A surface that mixes exposed aromatic rings with acidic side chains poses a double problem: a binder has to cover the nonpolar patches while giving a polar partner to any carboxylate it shields from water. This site on the tail terminator protein presented both, spread across helices, strands and a loop.

Target sequence: MVELVVFPDVEAALVAYLKSRLTGVKVATKVPNPGGTNPPPIGKLVRVEAAGGSGRGLAMSKRLLIVQCWDTKSADAAALCERVAALVFAAQYDPAVPEIRGVTSVGEPASFPDPDTSLPRYQFSASLDVRGHITQ

Starting antibody Fv: VH: EVQLVQSGAEVKKPGSSVKVSCKASGGFSSSTIISWVRQAPGQGLEWMGGIIPKSGTTNYAQKFQGRVTITADESTSTAYMELSSLRSEDTAVYYCARHPAFGFYATSWGQGTLVTVSS VL: NFMLTQPHSVSESPGKTVTISCTRSSGSIERNFIYWYQQRPGSAPTTVIYRHSKRPSGVPDRFSGSIDSSSNSASLTISGLKTEDEADYYCQSYDNSLNVYVFGGGTKLTVL

Computed backbone of the complex, before any changes:
């Protein structure tokens, strides 16, 4: 019998978690942009990307999380981004997201207007400890 | 209303080290960051480094890298800053400050600890 | 790797309005939040403005903060000046590229 450690889809887990905690906010891993001719949807949008980190040990992996938050006004995008940063930090203590075992850092949200459209956008990064699970 | 209480003033000789403590009344919350800021006499505020007590993750200003060590003890709700190889220009009031985990500003400050480095 | 520059001192009479500037050397003032601290002589700093313009509980509404993209600066404005407002004032931001807190040099406010 061989025990296998399987790491979860961290992006999917975070999208589900954030959707369940945010009302009236679109949460996705991709920004809708058909052909580059349309701006992001008007209103609140959160994009989550769990970029590659290094794996360590049998049951733990480190991931870099990048989160981008849009709104129609800069102050509103900032407020959304701060709310999301707080939720990401709290995820390590939330039983609904058992995949995330630690959040070892959260950067301060910073203004990075959308490079294609100049629409208001705030962004932060975070370092995650992600637990695998054993299959039998 | 979290208060930060620091250890008392110290007089040190050049080349020695100092360890300043900072106790958070009411404990460390899961979202707490503790940072250390110093102020030389008649000078402005200078950030030295910080720690997330829950994870032990530290970050240091480049100027102090290699001389400063910041630690925390969750069971006593106390953070520590140790500065080694002291010089006379390290004479300053050393403050600890509490930050929210996602906001890089102080919500409360300790009373300060005067460290005097003299021969 | 940006700096925040403040005037060394400002003065104004009781009841009047004073503005203390905080100019960012590189990158946009909008990029990173600006915070303001008040430090009375012999005391620890206290926060009077956070996230550009918000006041913590207990800070009088005569304290206000703003940013101006055209001058790449932040401002702390104190209206209805009182003698107890005499203090040093610091702006502060965070440099994500160096992971450091950046303080302005401080401004001594004198209320004559």

Antibody residues carry the prefix H: for the heavy chain or L: for the light chain, and residues without a prefix belong to the target. Numbering is sequential along each chain. All structures and binding effects described here were predicted by computation, and none was measured. Each step was made from, and compared with, the best design so far, called the reference.

## Step 1: H:G103E, L:Y35D and L:N96M

Together, H:G103E, L:Y35D and L:N96M were predicted to impair binding severely. In the reference, L:Tyr35 of CDR-L1 packed against Glu108 and hydrogen-bonded to it, while H:Gly103 and L:Asn96 grazed the same glutamate. The variant could not be placed reliably, but two new carboxylates near Glu108 would probably repel it. The starting design remained the reference.

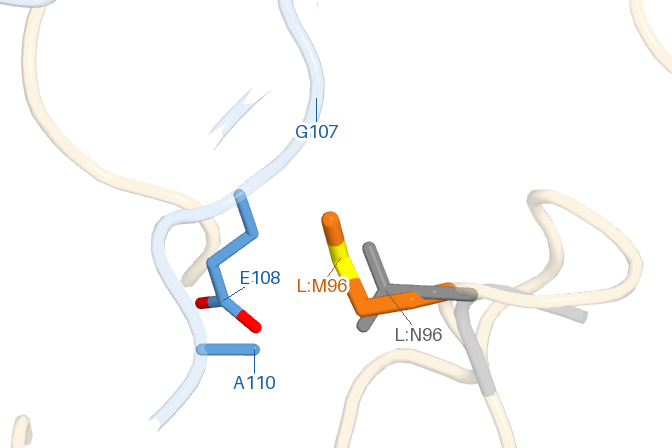
L:N96M is overlaid on the reference pose, with the old side chain gray, the new one orange and the target's Gly107, Glu108 and Ala110 blue. Each close-up shows one of several predicted models, with close polar atoms joined by dashes; a bond that most other predictions lack is treated as absent in the text.

## Step 2: L:E30D

The single substitution L:E30D scored below the reference and was not kept. L:Glu30, in CDR-L1, had only brushed Ser111. Aspartate preserved the charge on a side chain one methylene shorter, and with no dependable model of the variant, so faint a contact did not explain the loss.

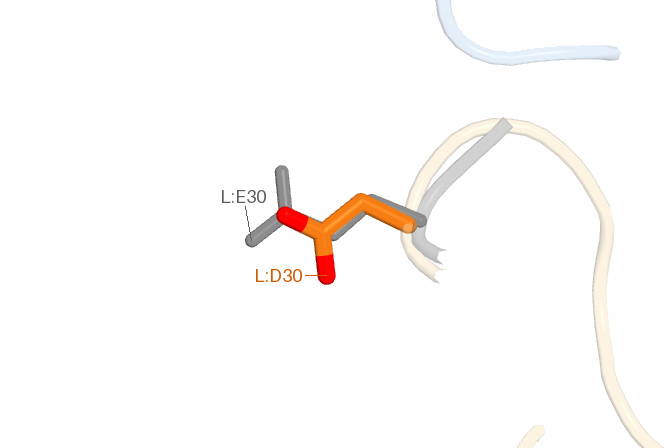
L:E30D is overlaid on the reference pose, with no target residue near enough to draw.

## Step 3: H:I52P, H:S55E and L:R51N

With H:I52P, H:S55E and L:R51N, the modelled interaction got much weaker. L:Arg51 of CDR-L2 had formed a salt bridge with Glu82. In CDR-H2, H:Ile52 had lightly touched Thr104, and H:Ser55 had no regular partner. The new arrangement was uncertain. Proline may have distorted the loop, and the shift toward negative charge may have suited this acidic site poorly, but the effects could not be separated.

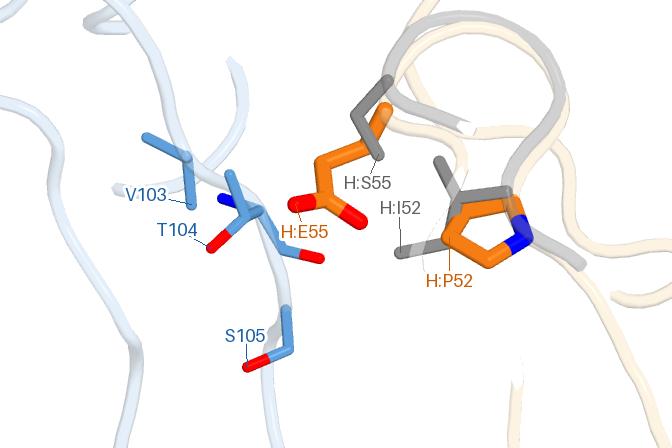
H:S55E and H:I52P appear on the reference pose beside Val103, Thr104 and Ser105.

## Step 4: H:T32Y, H:Y105E and L:E30D

The combination of H:T32Y, H:Y105E and L:E30D was expected to hurt badly. Neither heavy-chain position had been in steady contact with the target, and no clear binding mode emerged. Since the loss exceeded that from L:E30D alone, the heavy-chain substitutions probably added to it, perhaps by disturbing the shape of CDR-H1 or CDR-H3.

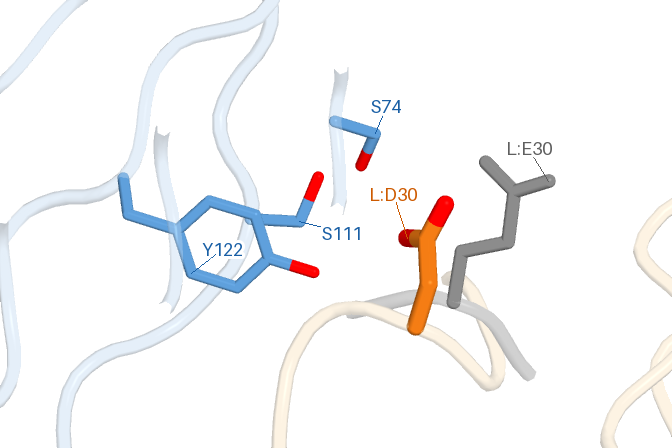
L:E30D is laid onto the reference pose with Ser74, Ser111 and Tyr122.

## Step 5: H:K54E

On its own, H:K54E was expected to reduce affinity sharply. H:Lys54 of CDR-H2 had rested against Tyr93. Lysine can offer an aromatic ring both a long aliphatic stem and a positive charge. Glutamate is shorter and oppositely charged, a plausible reason for the loss, although its contacts could not be established.

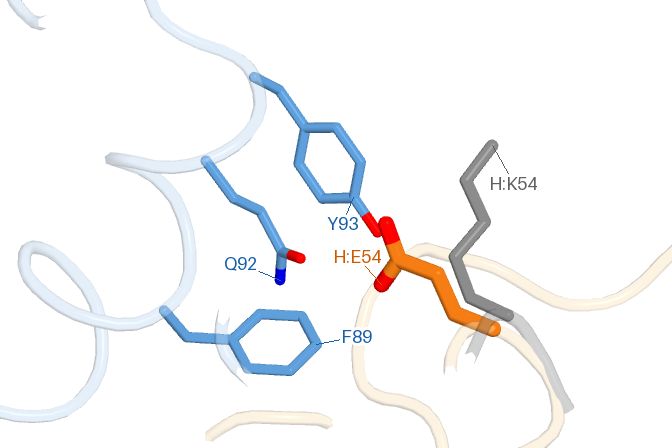
H:K54E is superimposed on the reference pose near Phe89, Gln92 and Tyr93.

## Step 6: H:T57I

The H:T57I variant scored far below the reference. H:Thr57, also in CDR-H2, had made only marginal contact with Thr104 on a target strand. Isoleucine kept the branching but replaced the hydroxyl with a larger nonpolar group. A small polar residue may fit better here, though the variant gave no trustworthy structure and the old contact hardly accounted for so large a drop.

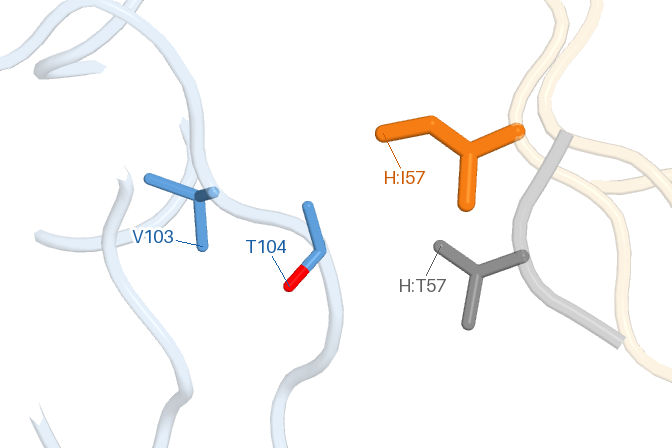
H:T57I is shown with Val103 and Thr104.

## Step 7: H:S31I

H:S31I was predicted to impair binding. H:Ser31 of CDR-H1 had packed against Phe89, and the position of its replacement was unresolved. Isoleucine is chemically a reasonable neighbour for phenylalanine, so the difficulty may have been a lack of room for a larger side chain.

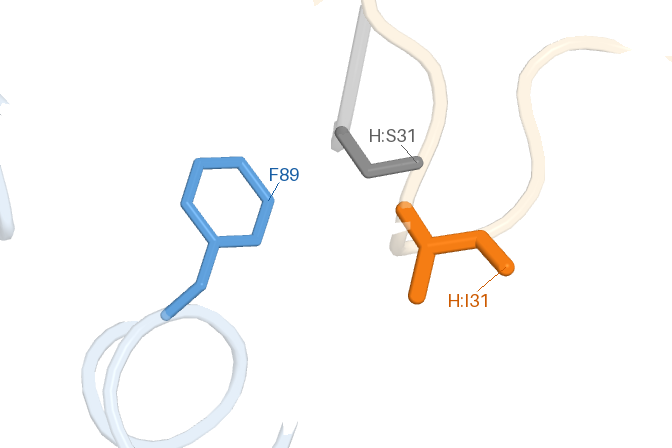
H:S31I is shown beside Phe89.

## Step 8: H:H99R, L:E30D and L:R51S

With H:H99R, L:E30D and L:R51S, the modelled interaction got stronger, and this variant became the reference. H:His99 of CDR-H3 had lacked a steady contact, whereas H:Arg99 just reached Glu108, bringing positive charge near it. L:Ser51 hydrogen-bonded to Glu82 in place of the arginine's packing and salt bridge, and L:Asp30 grazed Tyr122 as well as Ser111.

Elsewhere, L:Tyr101 gained a hydrogen bond to Glu108, and H:Phe104 exchanged its contact with Gly107 for one with Pro109. Because L:E30D had been unfavorable alone, the benefit probably came from one or both of the other substitutions. The salt bridge to Glu82 was evidently dispensable in this setting.

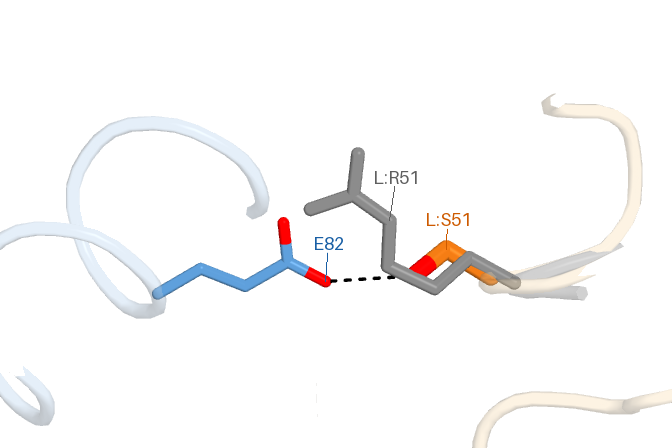
L:R51S is shown next to Glu82.

## Step 9: H:S30I, L:Y35F and L:Y94F

Introducing H:S30I, L:Y35F and L:Y94F was expected to reduce affinity greatly. H:Ser30 had lain against Tyr93, and both light-chain tyrosines against Glu108. No reliable complex was obtained, but phenylalanine could not have supplied the hydrogen bond from L:Tyr35. Removing two hydroxyls from residues around a carboxylate was a likely cost, though no substitution was isolated here.

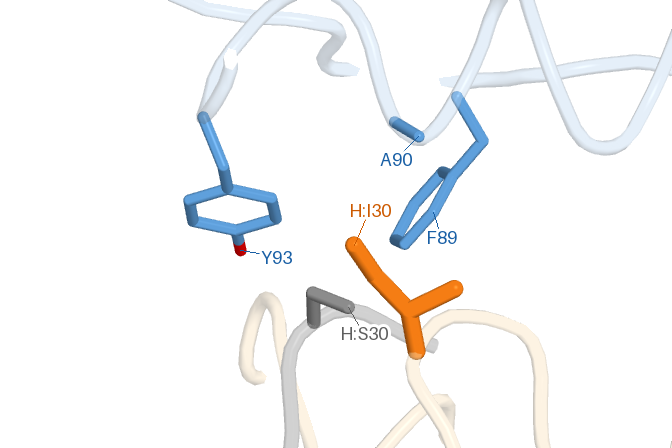
H:S30I is shown with Phe89, Ala90 and Tyr93.

## Step 10: H:S31L, H:F104D and L:Y94M

A variant carrying H:S31L, H:F104D and L:Y94M scored far below the reference. H:Phe104 of CDR-H3 had covered Glu108 and Pro109, L:Tyr94 of CDR-L3 had flanked Glu108, and H:Ser31 had by now only skimmed Phe89. The new contacts were unknown. Losing two rings around Glu108 while adding an acid nearby would plausibly cost both packing and electrostatic fit.

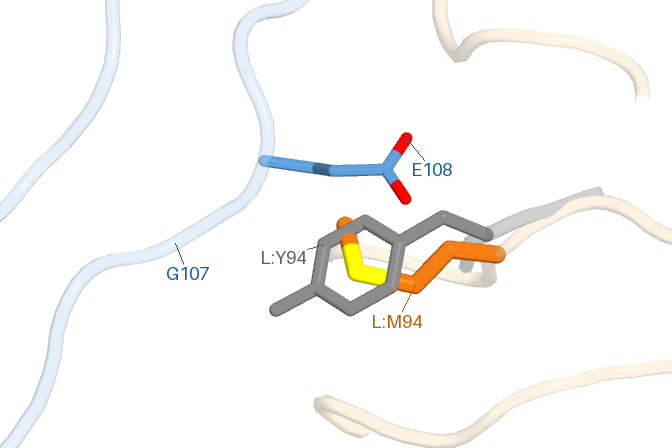
L:Y94M is overlaid on the reference pose beside Gly107 and Glu108.

## Step 11: H:T58P

H:T58P was predicted to improve binding and was carried into the new reference. Neither threonine nor proline at this CDR-H2 position made a lasting contact with the target. The gains appeared elsewhere, as H:Ile52 packed against Ser105 and L:Asn96 against Ala110. Proline restricts the backbone, so it may have helped indirectly by favoring a loop shape that seated the antibody better.

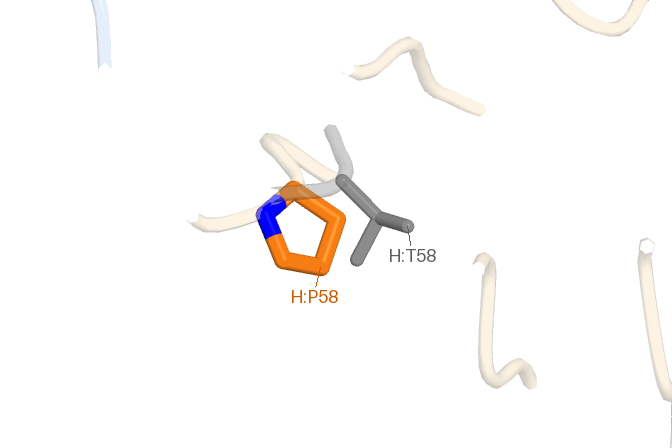
H:T58P is shown with no target residue close enough to include.

## Step 12: L:Y35F

Made alone, L:Y35F was expected to hurt severely. The tyrosine had both packed against Glu108 and hydrogen-bonded to it, whereas phenylalanine held no steady contact, and the antibody shifted on the target. H:Arg99 gained a salt bridge to Glu108, H:Phe102 met Ala85 and H:Phe104 met Glu82. However, H:Ile33 and H:Ala101 left Phe89, and H:Lys54 left Gln92. One hydroxyl thus appeared to help position the whole interface, and the new contacts did not make up for its removal.

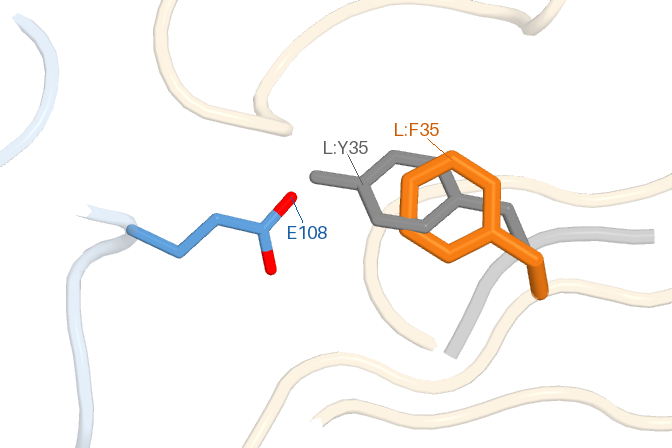
L:Y35F is shown with Glu108.

## Step 13: H:F104Y

H:F104Y scored about level with the reference, which stayed in place. Tyrosine retained the phenylalanine's packing against Glu108 and Pro109, though not against Ala85. The shared aromatic ring seemed to do the useful work, with no evident benefit from the added hydroxyl.

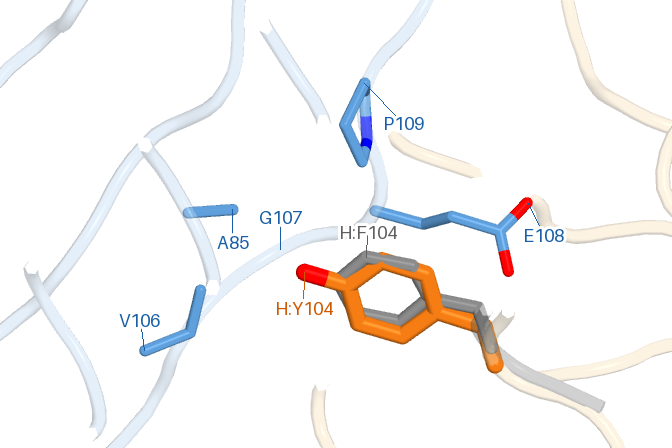
H:F104Y is shown among Ala85, Val106, Gly107, Glu108 and Pro109.

## Step 14: H:S30M

H:S30M left predicted binding essentially unchanged and was not adopted. Methionine lay against Tyr93 as serine had, while H:Ile33 lost its contact with Phe89 and L:Ser51 its hydrogen bond to Glu82. This CDR-H1 position apparently had room for a longer, flexible side chain but offered no net reward for it.

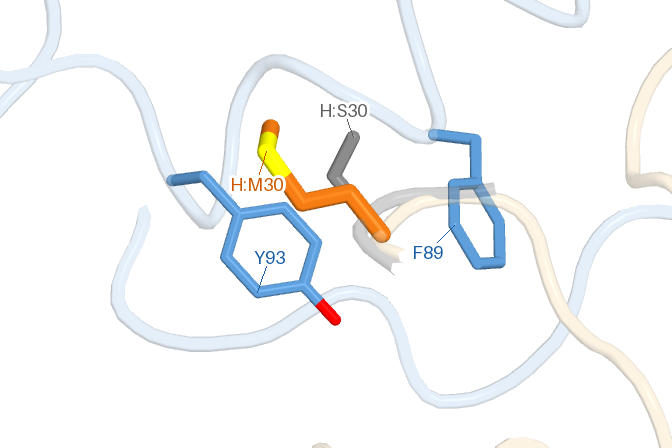
H:S30M is shown near Phe89 and Tyr93.

## Step 15: L:Y94H

After L:Y94H, the modelled interaction got far weaker. L:Tyr94 had packed against Gly107 and Glu108, and the histidine variant could not be positioned with confidence. Its smaller, more polar ring may have been unable to cover this part of the target loop as tyrosine did.

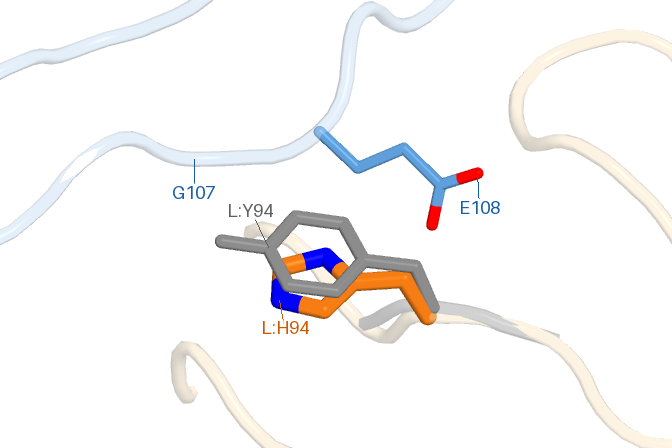
L:Y94H is laid onto the reference pose by Gly107 and Glu108.

## Step 16: L:R31S, L:Y94T and L:N99Q

Jointly, L:R31S, L:Y94T and L:N99Q were predicted to impair binding heavily. L:Arg31 of CDR-L1 had lain against Ala110 and Phe112 and hydrogen-bonded to the Ser111 backbone, while L:Asn99 had no consistent partner. The variant's geometry was unresolved. Serine could in principle keep a main-chain hydrogen bond but lacked arginine's reach, and threonine lacked the ring of L:Tyr94, so lost coverage of the loop was a likely cause.

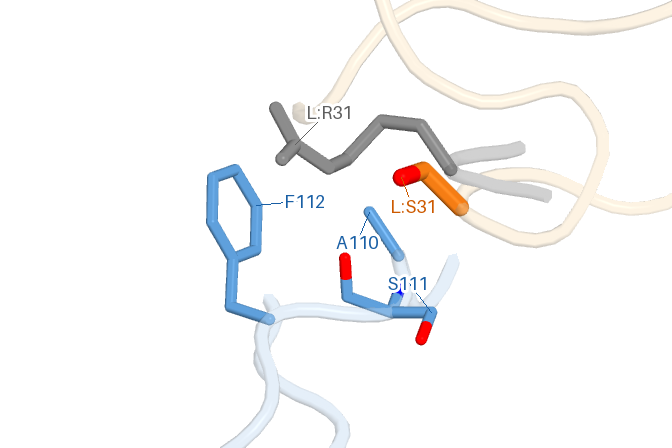
L:R31S appears on the reference pose with Ala110, Ser111 and Phe112.

## Step 17: H:S55T, L:R31F and L:F33G

The set H:S55T, L:R31F and L:F33G scored far below the reference. L:Phe33 had spanned Ala78, Glu82, Glu108 and Tyr122, L:Arg31 had held the Ser111 backbone, and H:Ser55 had made only glancing contacts. No convincing complex emerged. Glycine probably left a gap, and a phenylalanine side chain could not hydrogen-bond as arginine can, but each substitution's share was unknown.

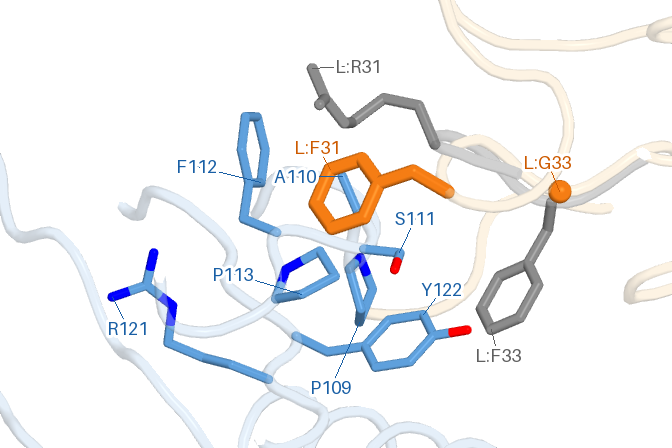
L:R31F and L:F33G are overlaid on the reference pose near Pro109 through Pro113, Arg121 and Tyr122.

## The resulting design and what the site favored

The best design was the reference from step 11, which carried H:T58P, H:H99R, L:E30D and L:R51S. It scored far above the start, and its interface was predicted with moderate confidence.

Final antibody Fv: VH: EVQLVQSGAEVKKPGSSVKVSCKASGGFSSSTIISWVRQAPGQGLEWMGGIIPKSGTPNYAQKFQGRVTITADESTSTAYMELSSLRSEDTAVYYCARRPAFGFYATSWGQGTLVTVSS VL: NFMLTQPHSVSESPGKTVTISCTRSSGSIDRNFIYWYQQRPGSAPTTVIYSHSKRPSGVPDRFSGSIDSSSNSASLTISGLKTEDEADYYCQSYDNSLNVYVFGGGTKLTVL

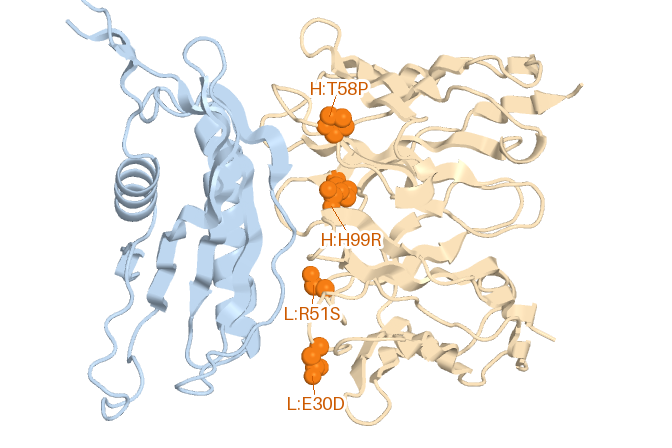
The whole final complex is shown with the target pale blue, the binder pale orange and the side chains that differ from the start as orange spheres.

The predictions favored surrounding Glu108 with aromatic rings and hydrogen-bond donors. L:Tyr35 needed its hydroxyl, L:Tyr101 supplied another, L:Tyr94 was best left as tyrosine, and H:104 accepted phenylalanine or tyrosine. Nearby, L:Phe33 bridged helix and loop, and the long side chain of L:Arg31 lay along Ala110 to Phe112. Arginine at H:99 and a small hydrogen-bonding serine at L:51 were favored as part of a combination.

Across the site, the models placed H:Ile33, H:Ile52 and H:Ala101 against Phe89, and preferred serine to isoleucine at H:31 and lysine to glutamate at H:54. They also favored threonine at H:57, whose backbone paired with that of Thr104 in the final design, followed by proline at H:58. They argued against adding acids near Glu108 or at H:54, stripping rings or donors from around Glu108, and assuming that a larger hydrophobic side chain would pack better than a small polar one.